An exposed β-strand edge beside a helix poses two chemical problems at once: the strand's backbone needs hydrogen-bond partners, while the helix offers nonpolar side chains interspersed with polar ones. A 91-residue minibinder faced such a site on the THUMP domain of ribosomal RNA large subunit methyltransferase K/L from Methylococcus capsulatus. All structures and binding effects here are a prediction model's presumably reasonable guesses, not measurements.

The target sequence was: TAYRVCLWSRLANRILMSLDRFAAATPEALYDGVQRTDWGRHFGPGATLAVDFSSRRSAITHTLFGAQKVKDAIADQFLEHCGRRPSVRLERPDIRINVHLDADQAVIGLDL

The starting binder was: SNERLFEEVLRRLSDYRFRIVGRDSEGNPVVEVHLRLRGFKNGLVTMRVTVLPEDRIRITKASLDAIRATQDMSLRDFDEDLRILDEHRIR

A model of the two together, with the target as the first chain:
Amino acid sequence: TAYRVCLWSRLANRILMSLDRFAAATPEALYDGVQRTDWGRHFGPGATLAVDFSSRRSAITHTLFGAQKVKDAIADQFLEHCGRRPSVRLERPDIRINVHLDADQAVIGLDL
Amino acid sequence: SNERLFEEVLRRLSDYRFRIVGRDSEGNPVVEVHLRLRGFKNGLVTMRVTVLPEDRIRITKASLDAIRATQDMSLRDFDEDLRILDEHRIR
Repeated sequence: TAYRVCLWSRLANRILMSLDRFAAATPEALYDGVQRTDWGRHFGPGATLAVDFSSRRSAITHTLFGAQKVKDAIADQFLEHCGRRPSVRLERPDIRINVHLDADQAVIGLDL
Repeated sequence: SNERLFEEVLRRLSDYRFRIVGRDSEGNPVVEVHLRLRGFKNGLVTMRVTVLPEDRIRITKASLDAIRATQDMSLRDFDEDLRILDEHRIR
């Protein structure tokens, strides 16, 4: 990385690759929006993943269950396309998915 | 006030398994709540509650399914969040 020698360097080294932005007013819209990305282009079903979800202007009933919807959408796509689901890993996943929901607008990316 | 809000948060957590962790670097009280919720691996979810200034509460929930969700909310929104959590709790 270009910047890696202090605490802020560690944070700067977590490069977020923005993949998509979409309306997500409901769990179904969130699921469908996540499905728009071809996840197999970014990682294989053998990779471990984690999902970080954050929001403001509060769809408070969506945060924990919204994060679950994101994980399910990705896993379901791998199951449909490849016949298997990626494993999840709480610490040091191979791939970290980042989703930020501002009101009804979701931004999804890979945290590299 | 931050201290009055802290008292209100603790009252709402009386039926939950929680512990007071301490204070963050800005002096905000931090509470850790251990939940068992249907639909999560082993039913285990940890909720970290930070009581912020200006009537705000920061909630971070994490599960063994490798999901982590963070949101700032009012006390009224916290009440609604707890109501939803209660609907999914495993007793």

The binder's fifth strand paired with target Val51, Phe53 and Ser55, while neighboring side chains and its second helix covered the target helix from Ile60 to Lys71. Each candidate was made from the best design so far, called the parent.

The first candidate combined Lys61Glu, Ile67Ser, Arg76Glu and Asp81Glu, and it scored below the parent. On the fifth strand, Ile67 had touched target Leu64, Ala67, Gln68 and Lys71; serine packed only against Ala67 and hydrogen-bonded to the Gln68 backbone. Binder Glu61 and Glu81 both reached target Ile60, while position 76 stayed out of contact. Lost nonpolar packing may have outweighed these gains, but no substitution was isolated.

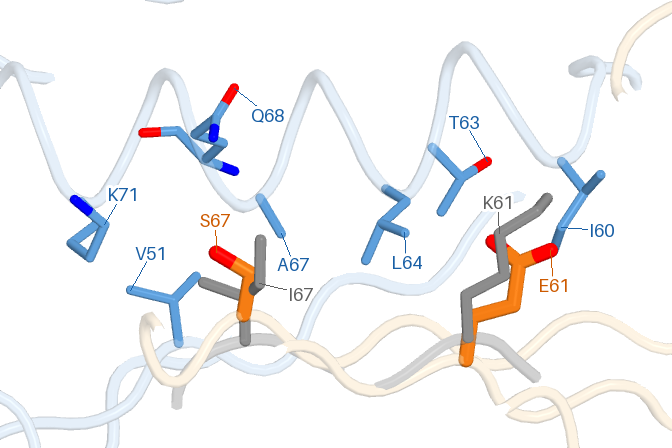
Ile67Ser and Lys61Glu are shown near target Leu64, Ala67 and Gln68, with old side chains gray, new ones orange and target residues blue. In every panel, a dashed line is a polar contact in that particular model; the text counts only contacts that most of the models share.

With Ile67Leu, Arg68Pro, Ala69Ser and Glu80Ile, computed binding went down sharply, and the binder could not be placed reliably. Its Arg68 had formed backbone hydrogen bonds with target Val51 and Phe53 and a salt bridge with Asp52. Proline has neither an amide hydrogen nor a charge, so it plausibly disrupted the pairing, although the other changes may also have contributed.

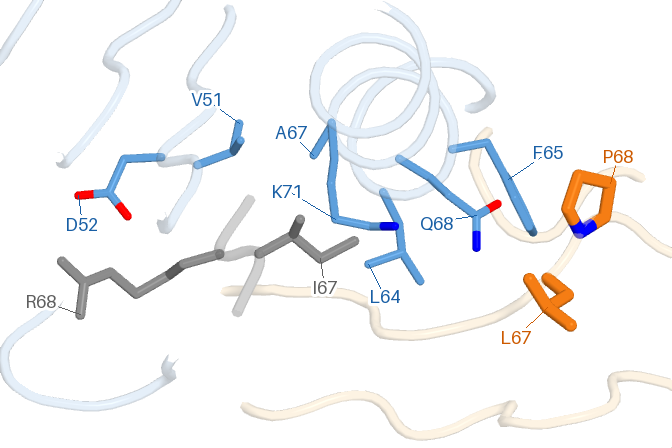
Ile67Leu and Arg68Pro are overlaid on the parent's pose beside target Val51, Asp52 and Leu64.

A candidate carrying Phe40Leu, Ala66Ile, Gln71Met and Asp77Gln ranked far lower and gave no trustworthy complex. In the parent, loop residue Phe40 lay against target Leu64, Phe65 and Gln68, and Ala66 nestled among target Ala50, Val88, Arg89 and Leu90. Removing the ring or crowding the alanine's niche could each account for the result.

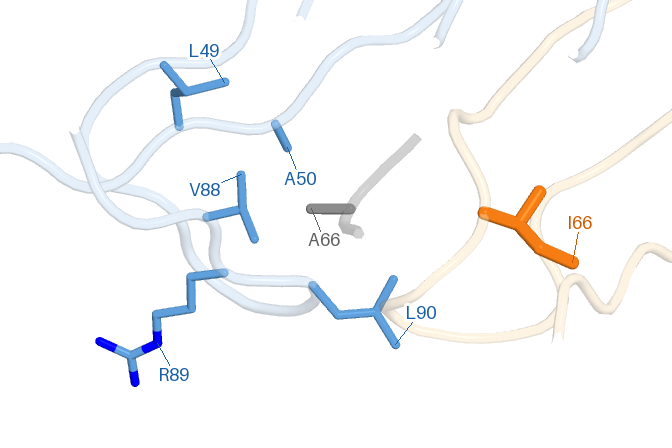
Ala66Ile is overlaid on the parent's pose among target Ala50, Val88, Arg89 and Leu90.

Glu80Arg, in the second helix, left the score essentially unchanged. Glutamate had rested on target Ile60, whereas arginine found no lasting partner, suggesting that this contact mattered little.

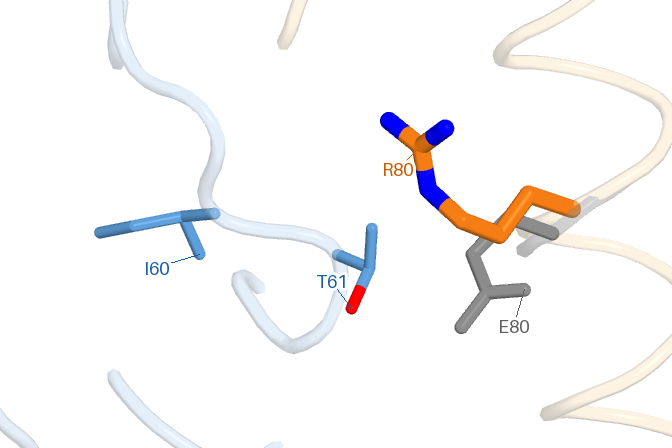
Glu80Arg appears with target Ile60 and Thr61.

The loop substitution Asp65Glu was computed to be strongly unfavorable. Aspartate had leaned on target Lys71, and adding one methylene group left the binding mode uncertain. The charge was preserved, and the contacts did not explain so large an effect.

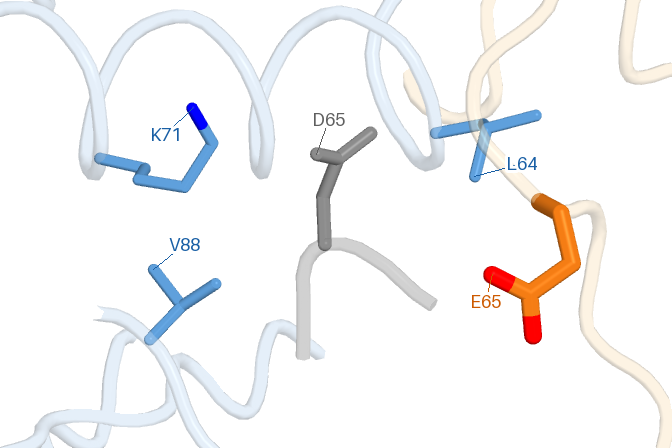
Asp65Glu is superimposed on the parent's pose near target Leu64, Lys71 and Val88.

Ile67Leu, Met73Leu, Glu80Trp and Ile84Gln together were far inferior by the score. All four original residues had touched the target helix, with Met73 and Glu80 on its Ile60 and Ile84 on its Thr61. Reshaping so much of this surface may have spoiled the fit, but no dependable structure emerged to show where.

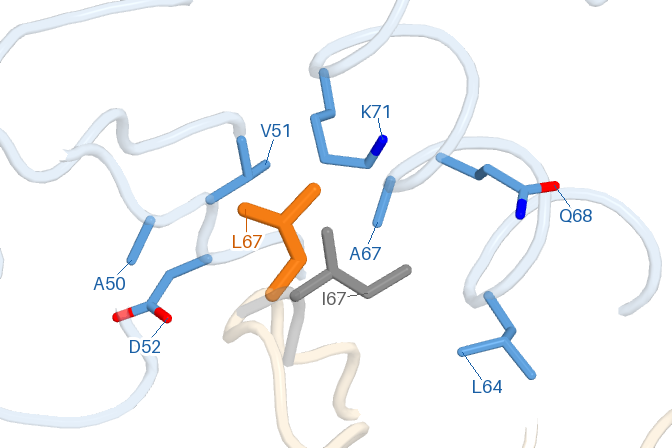
Ile67Leu is set on the parent's pose beside target Leu64, Ala67, Gln68 and Lys71.

Ala69Ser alone scored far below the parent. This fifth-strand alanine had packed against target Thr63, and with serine the binder had no convincing placement. A hydroxyl is costly to bury without a partner, which may explain the preference for a plain methyl group. This substitution could also have sufficed to sink the earlier proline-containing candidate.

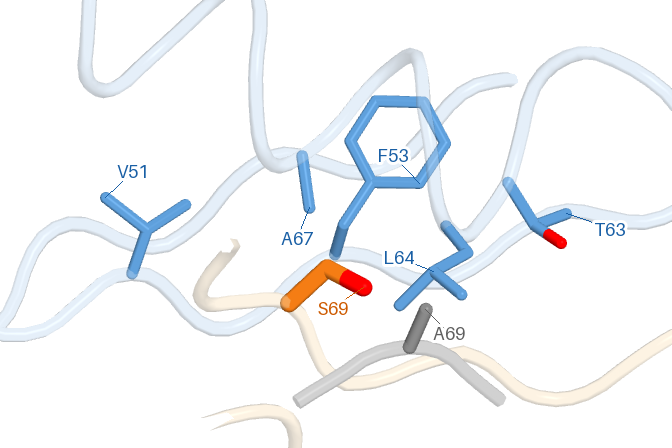
Ala69Ser is overlaid on the parent's pose near target Phe53, Thr63 and Leu64.

The loop substitution Lys41Arg ranked about level with the parent. Neither side chain engaged the target consistently, and the starting design was retained.

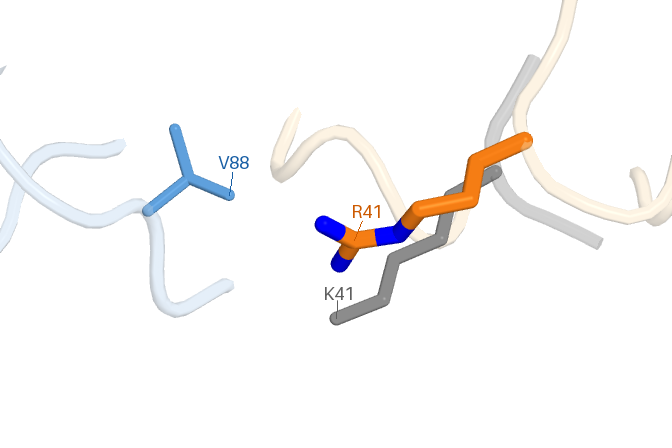
Lys41Arg is drawn with target Val88.

The next candidate joined Lys61Phe, Asp65Glu, Ile67Thr and Asp81Leu, and computed binding went up greatly. On the fourth strand, Phe61 replaced a charged side chain with an aromatic ring against target Leu64. In the second helix, Leu81 settled on target Ile60, which aspartate had only grazed. Glu65 formed a salt bridge with target Lys71, and both Glu65 and Thr67 hydrogen-bonded to target Gln68.

Elsewhere, binder Ala69 gained contact with target Phe53 and binder Ile84 with target Ile60, while the losses included binder Gly39's hydrogen bond to Gln68. Matching nonpolar groups to the hydrophobic end of the target helix and polar groups to the other end probably helped, though the credit belonged to the set. This candidate became the parent.

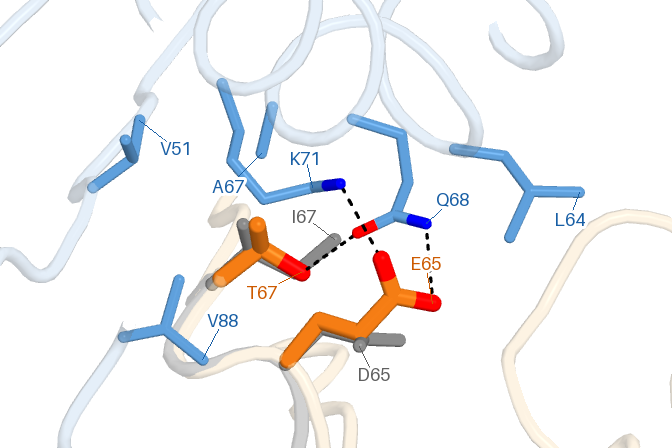
Ile67Thr and Asp65Glu are shown with target Leu64, Ala67, Gln68 and Lys71.

The reversion Glu65Asp ranked lower than the new parent. Aspartate kept both the hydrogen bond to target Gln68 and the salt bridge to Lys71, so the contacts offered no clear cause. Because glutamate had been strongly unfavorable in the starting design, its advantage apparently depended on the accompanying substitutions.

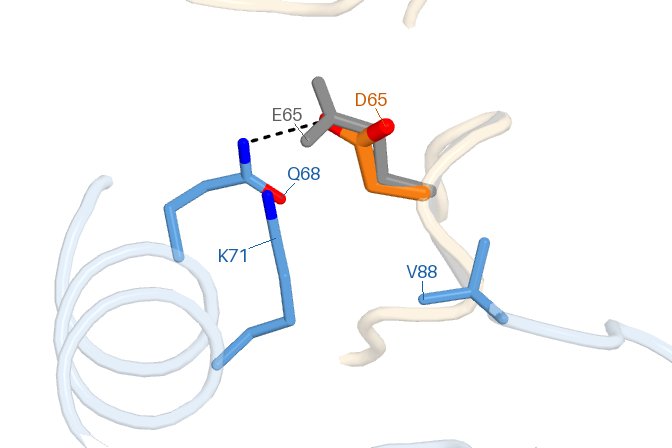
Glu65Asp appears beside target Gln68, Lys71 and Val88.

Gln71Met, on the fifth strand, was superior by the score. Glutamine had hydrogen-bonded to target Thr63 and the Ser58 backbone. Methionine gave up those bonds but kept the packing against Thr63 and added Ile60, suggesting that a flexible nonpolar chain suited this patch better. A substitution once part of a low-ranking group was thus carried forward into the parent.

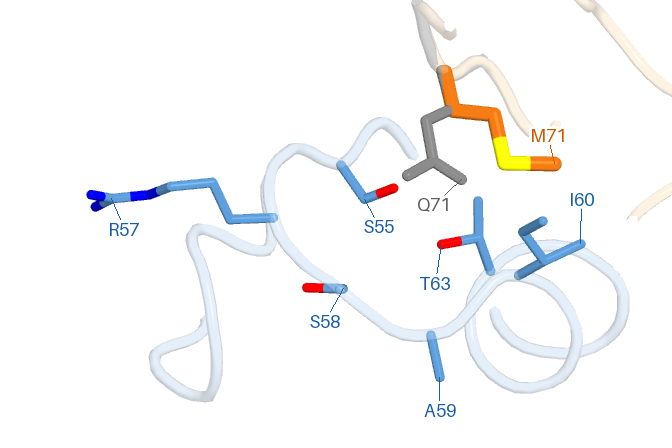
Gln71Met is shown among target Ser58, Ile60 and Thr63.

At the same position, Met71Trp scored below the parent. Tryptophan touched target Thr63 but not Ile60, and binder Ala69 lost its own contact with Thr63. The rigid indole presumably could not follow the surface as methionine did.

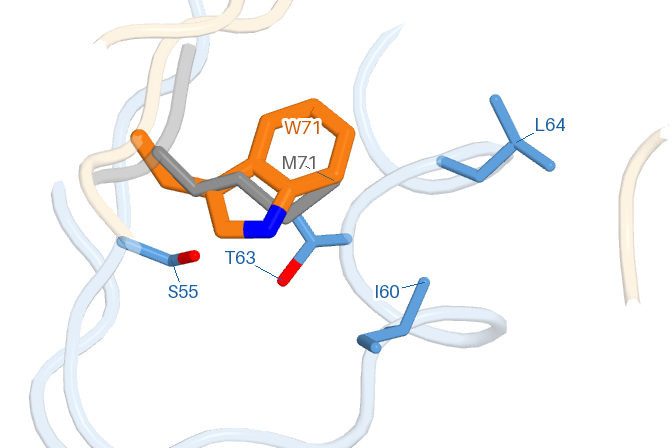
Met71Trp is drawn with target Ser55, Ile60, Thr63 and Leu64.

Combining Gly39Tyr, Phe61Met, Glu65Phe and Leu85Tyr was computed to be highly unfavorable, and no reliable arrangement was found. Phenylalanine could not reproduce the polar bonds from Glu65 to target Gln68 and Lys71, and the tyrosines added bulk where the binder had only brushed the target. Their separate effects, like that of removing the ring at position 61, remained unknown.

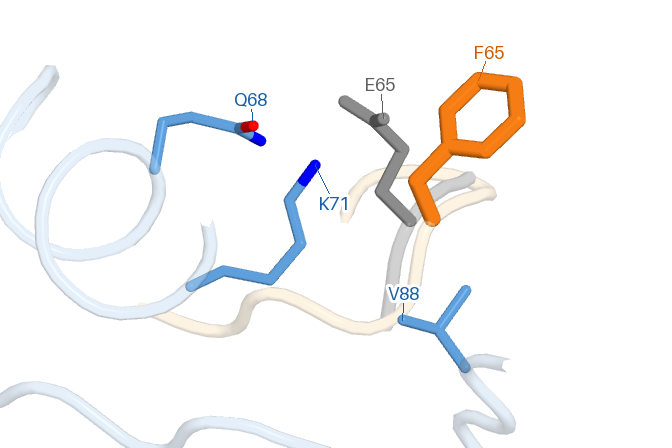
Glu65Phe appears near target Gln68, Lys71 and Val88.

Phe40Ser, Ser63His, Ala66Trp and Glu80Leu gave a candidate that ranked far lower, with its position on the target unresolved. Serine removed the ring that covered target Leu64 and Phe65, while tryptophan put the largest side chain into the niche that Ala66 had occupied. Either was a plausible cause.

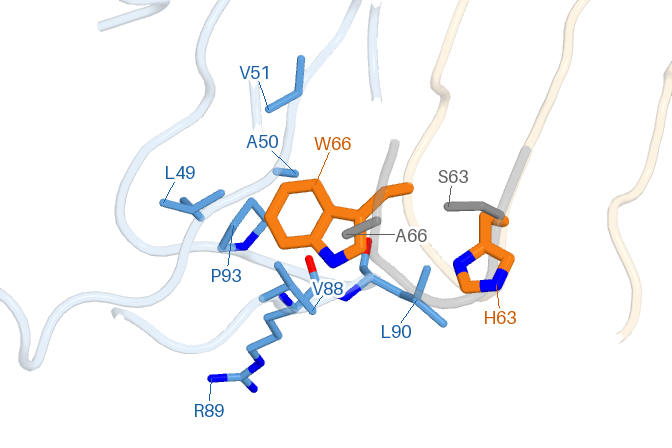
Ala66Trp and Ser63His are overlaid on the parent's pose near target Ala50, Val88, Arg89 and Leu90.

With the reversion Thr67Ile, computed binding went down steeply. Isoleucine packed against target Ala67, Gln68 and Lys71 but lacked threonine's hydrogen bond to Gln68. Binder Gly39 regained its bond to that glutamine, while binder Ala69 lost contact with target Thr63. Since both side chains are β-branched, threonine's hydroxyl or its smaller size probably made the difference in this background.

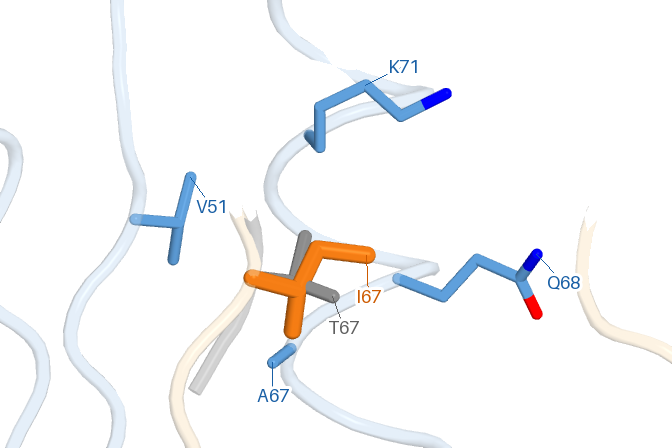
Thr67Ile is shown beside target Ala67, Gln68 and Lys71.

Ala66Tyr was far inferior to the parent by the score. Tyrosine preserved the backbone hydrogen bond to target Val51 and still touched Val88, Arg89 and Leu90, but it lost Ala50. The ring was probably too large to sit where the methyl group had, consistent with the candidates containing isoleucine or tryptophan here.

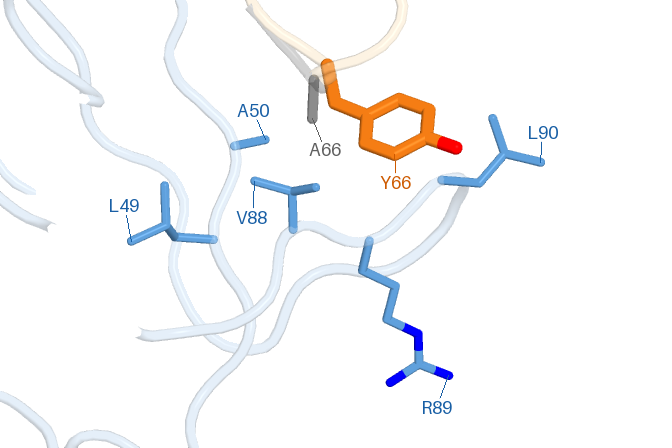
Ala66Tyr is drawn among target Ala50, Val88, Arg89 and Leu90.

The best design overall was therefore the parent carrying Lys61Phe, Asp65Glu, Ile67Thr, Gln71Met and Asp81Leu. It scored far above the start, and its interface was predicted with confidence.

Its sequence was: SNERLFEEVLRRLSDYRFRIVGRDSEGNPVVEVHLRLRGFKNGLVTMRVTVLPEDRIRITFASLEATRATMDMSLRDFDELLRILDEHRIR

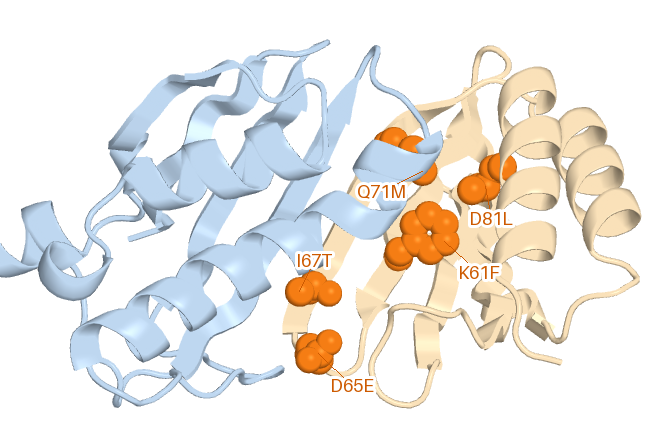
The final complex is shown with the target pale blue, the binder pale orange and the side chains that differ from the start as orange spheres.

For this target, the predictions favored a binder strand whose residues 66, 68 and 70 paired with the backbone of target Val51, Phe53 and Ser55. Along that strand they preferred small alanines at 66 and 69, threonine at 67 bonding to target Gln68, and flexible methionine at 71 against target Ile60 and Thr63, while Arg68 kept a salt bridge to target Asp52. Binder Glu65 suited target Gln68 and Lys71, but was favored only alongside its companion substitutions.

The best model also covered target Ile60, Leu64 and Phe65 with binder Phe40, Phe61, Leu81, Ile84 and His88, although none of these was tested singly. Binder positions 41 and 80 tolerated arginine in the starting design. The predictions argued against bulk at 66, serine at 69, tryptophan at 71, a return to isoleucine at 67 and, less certainly, proline within the pairing strand.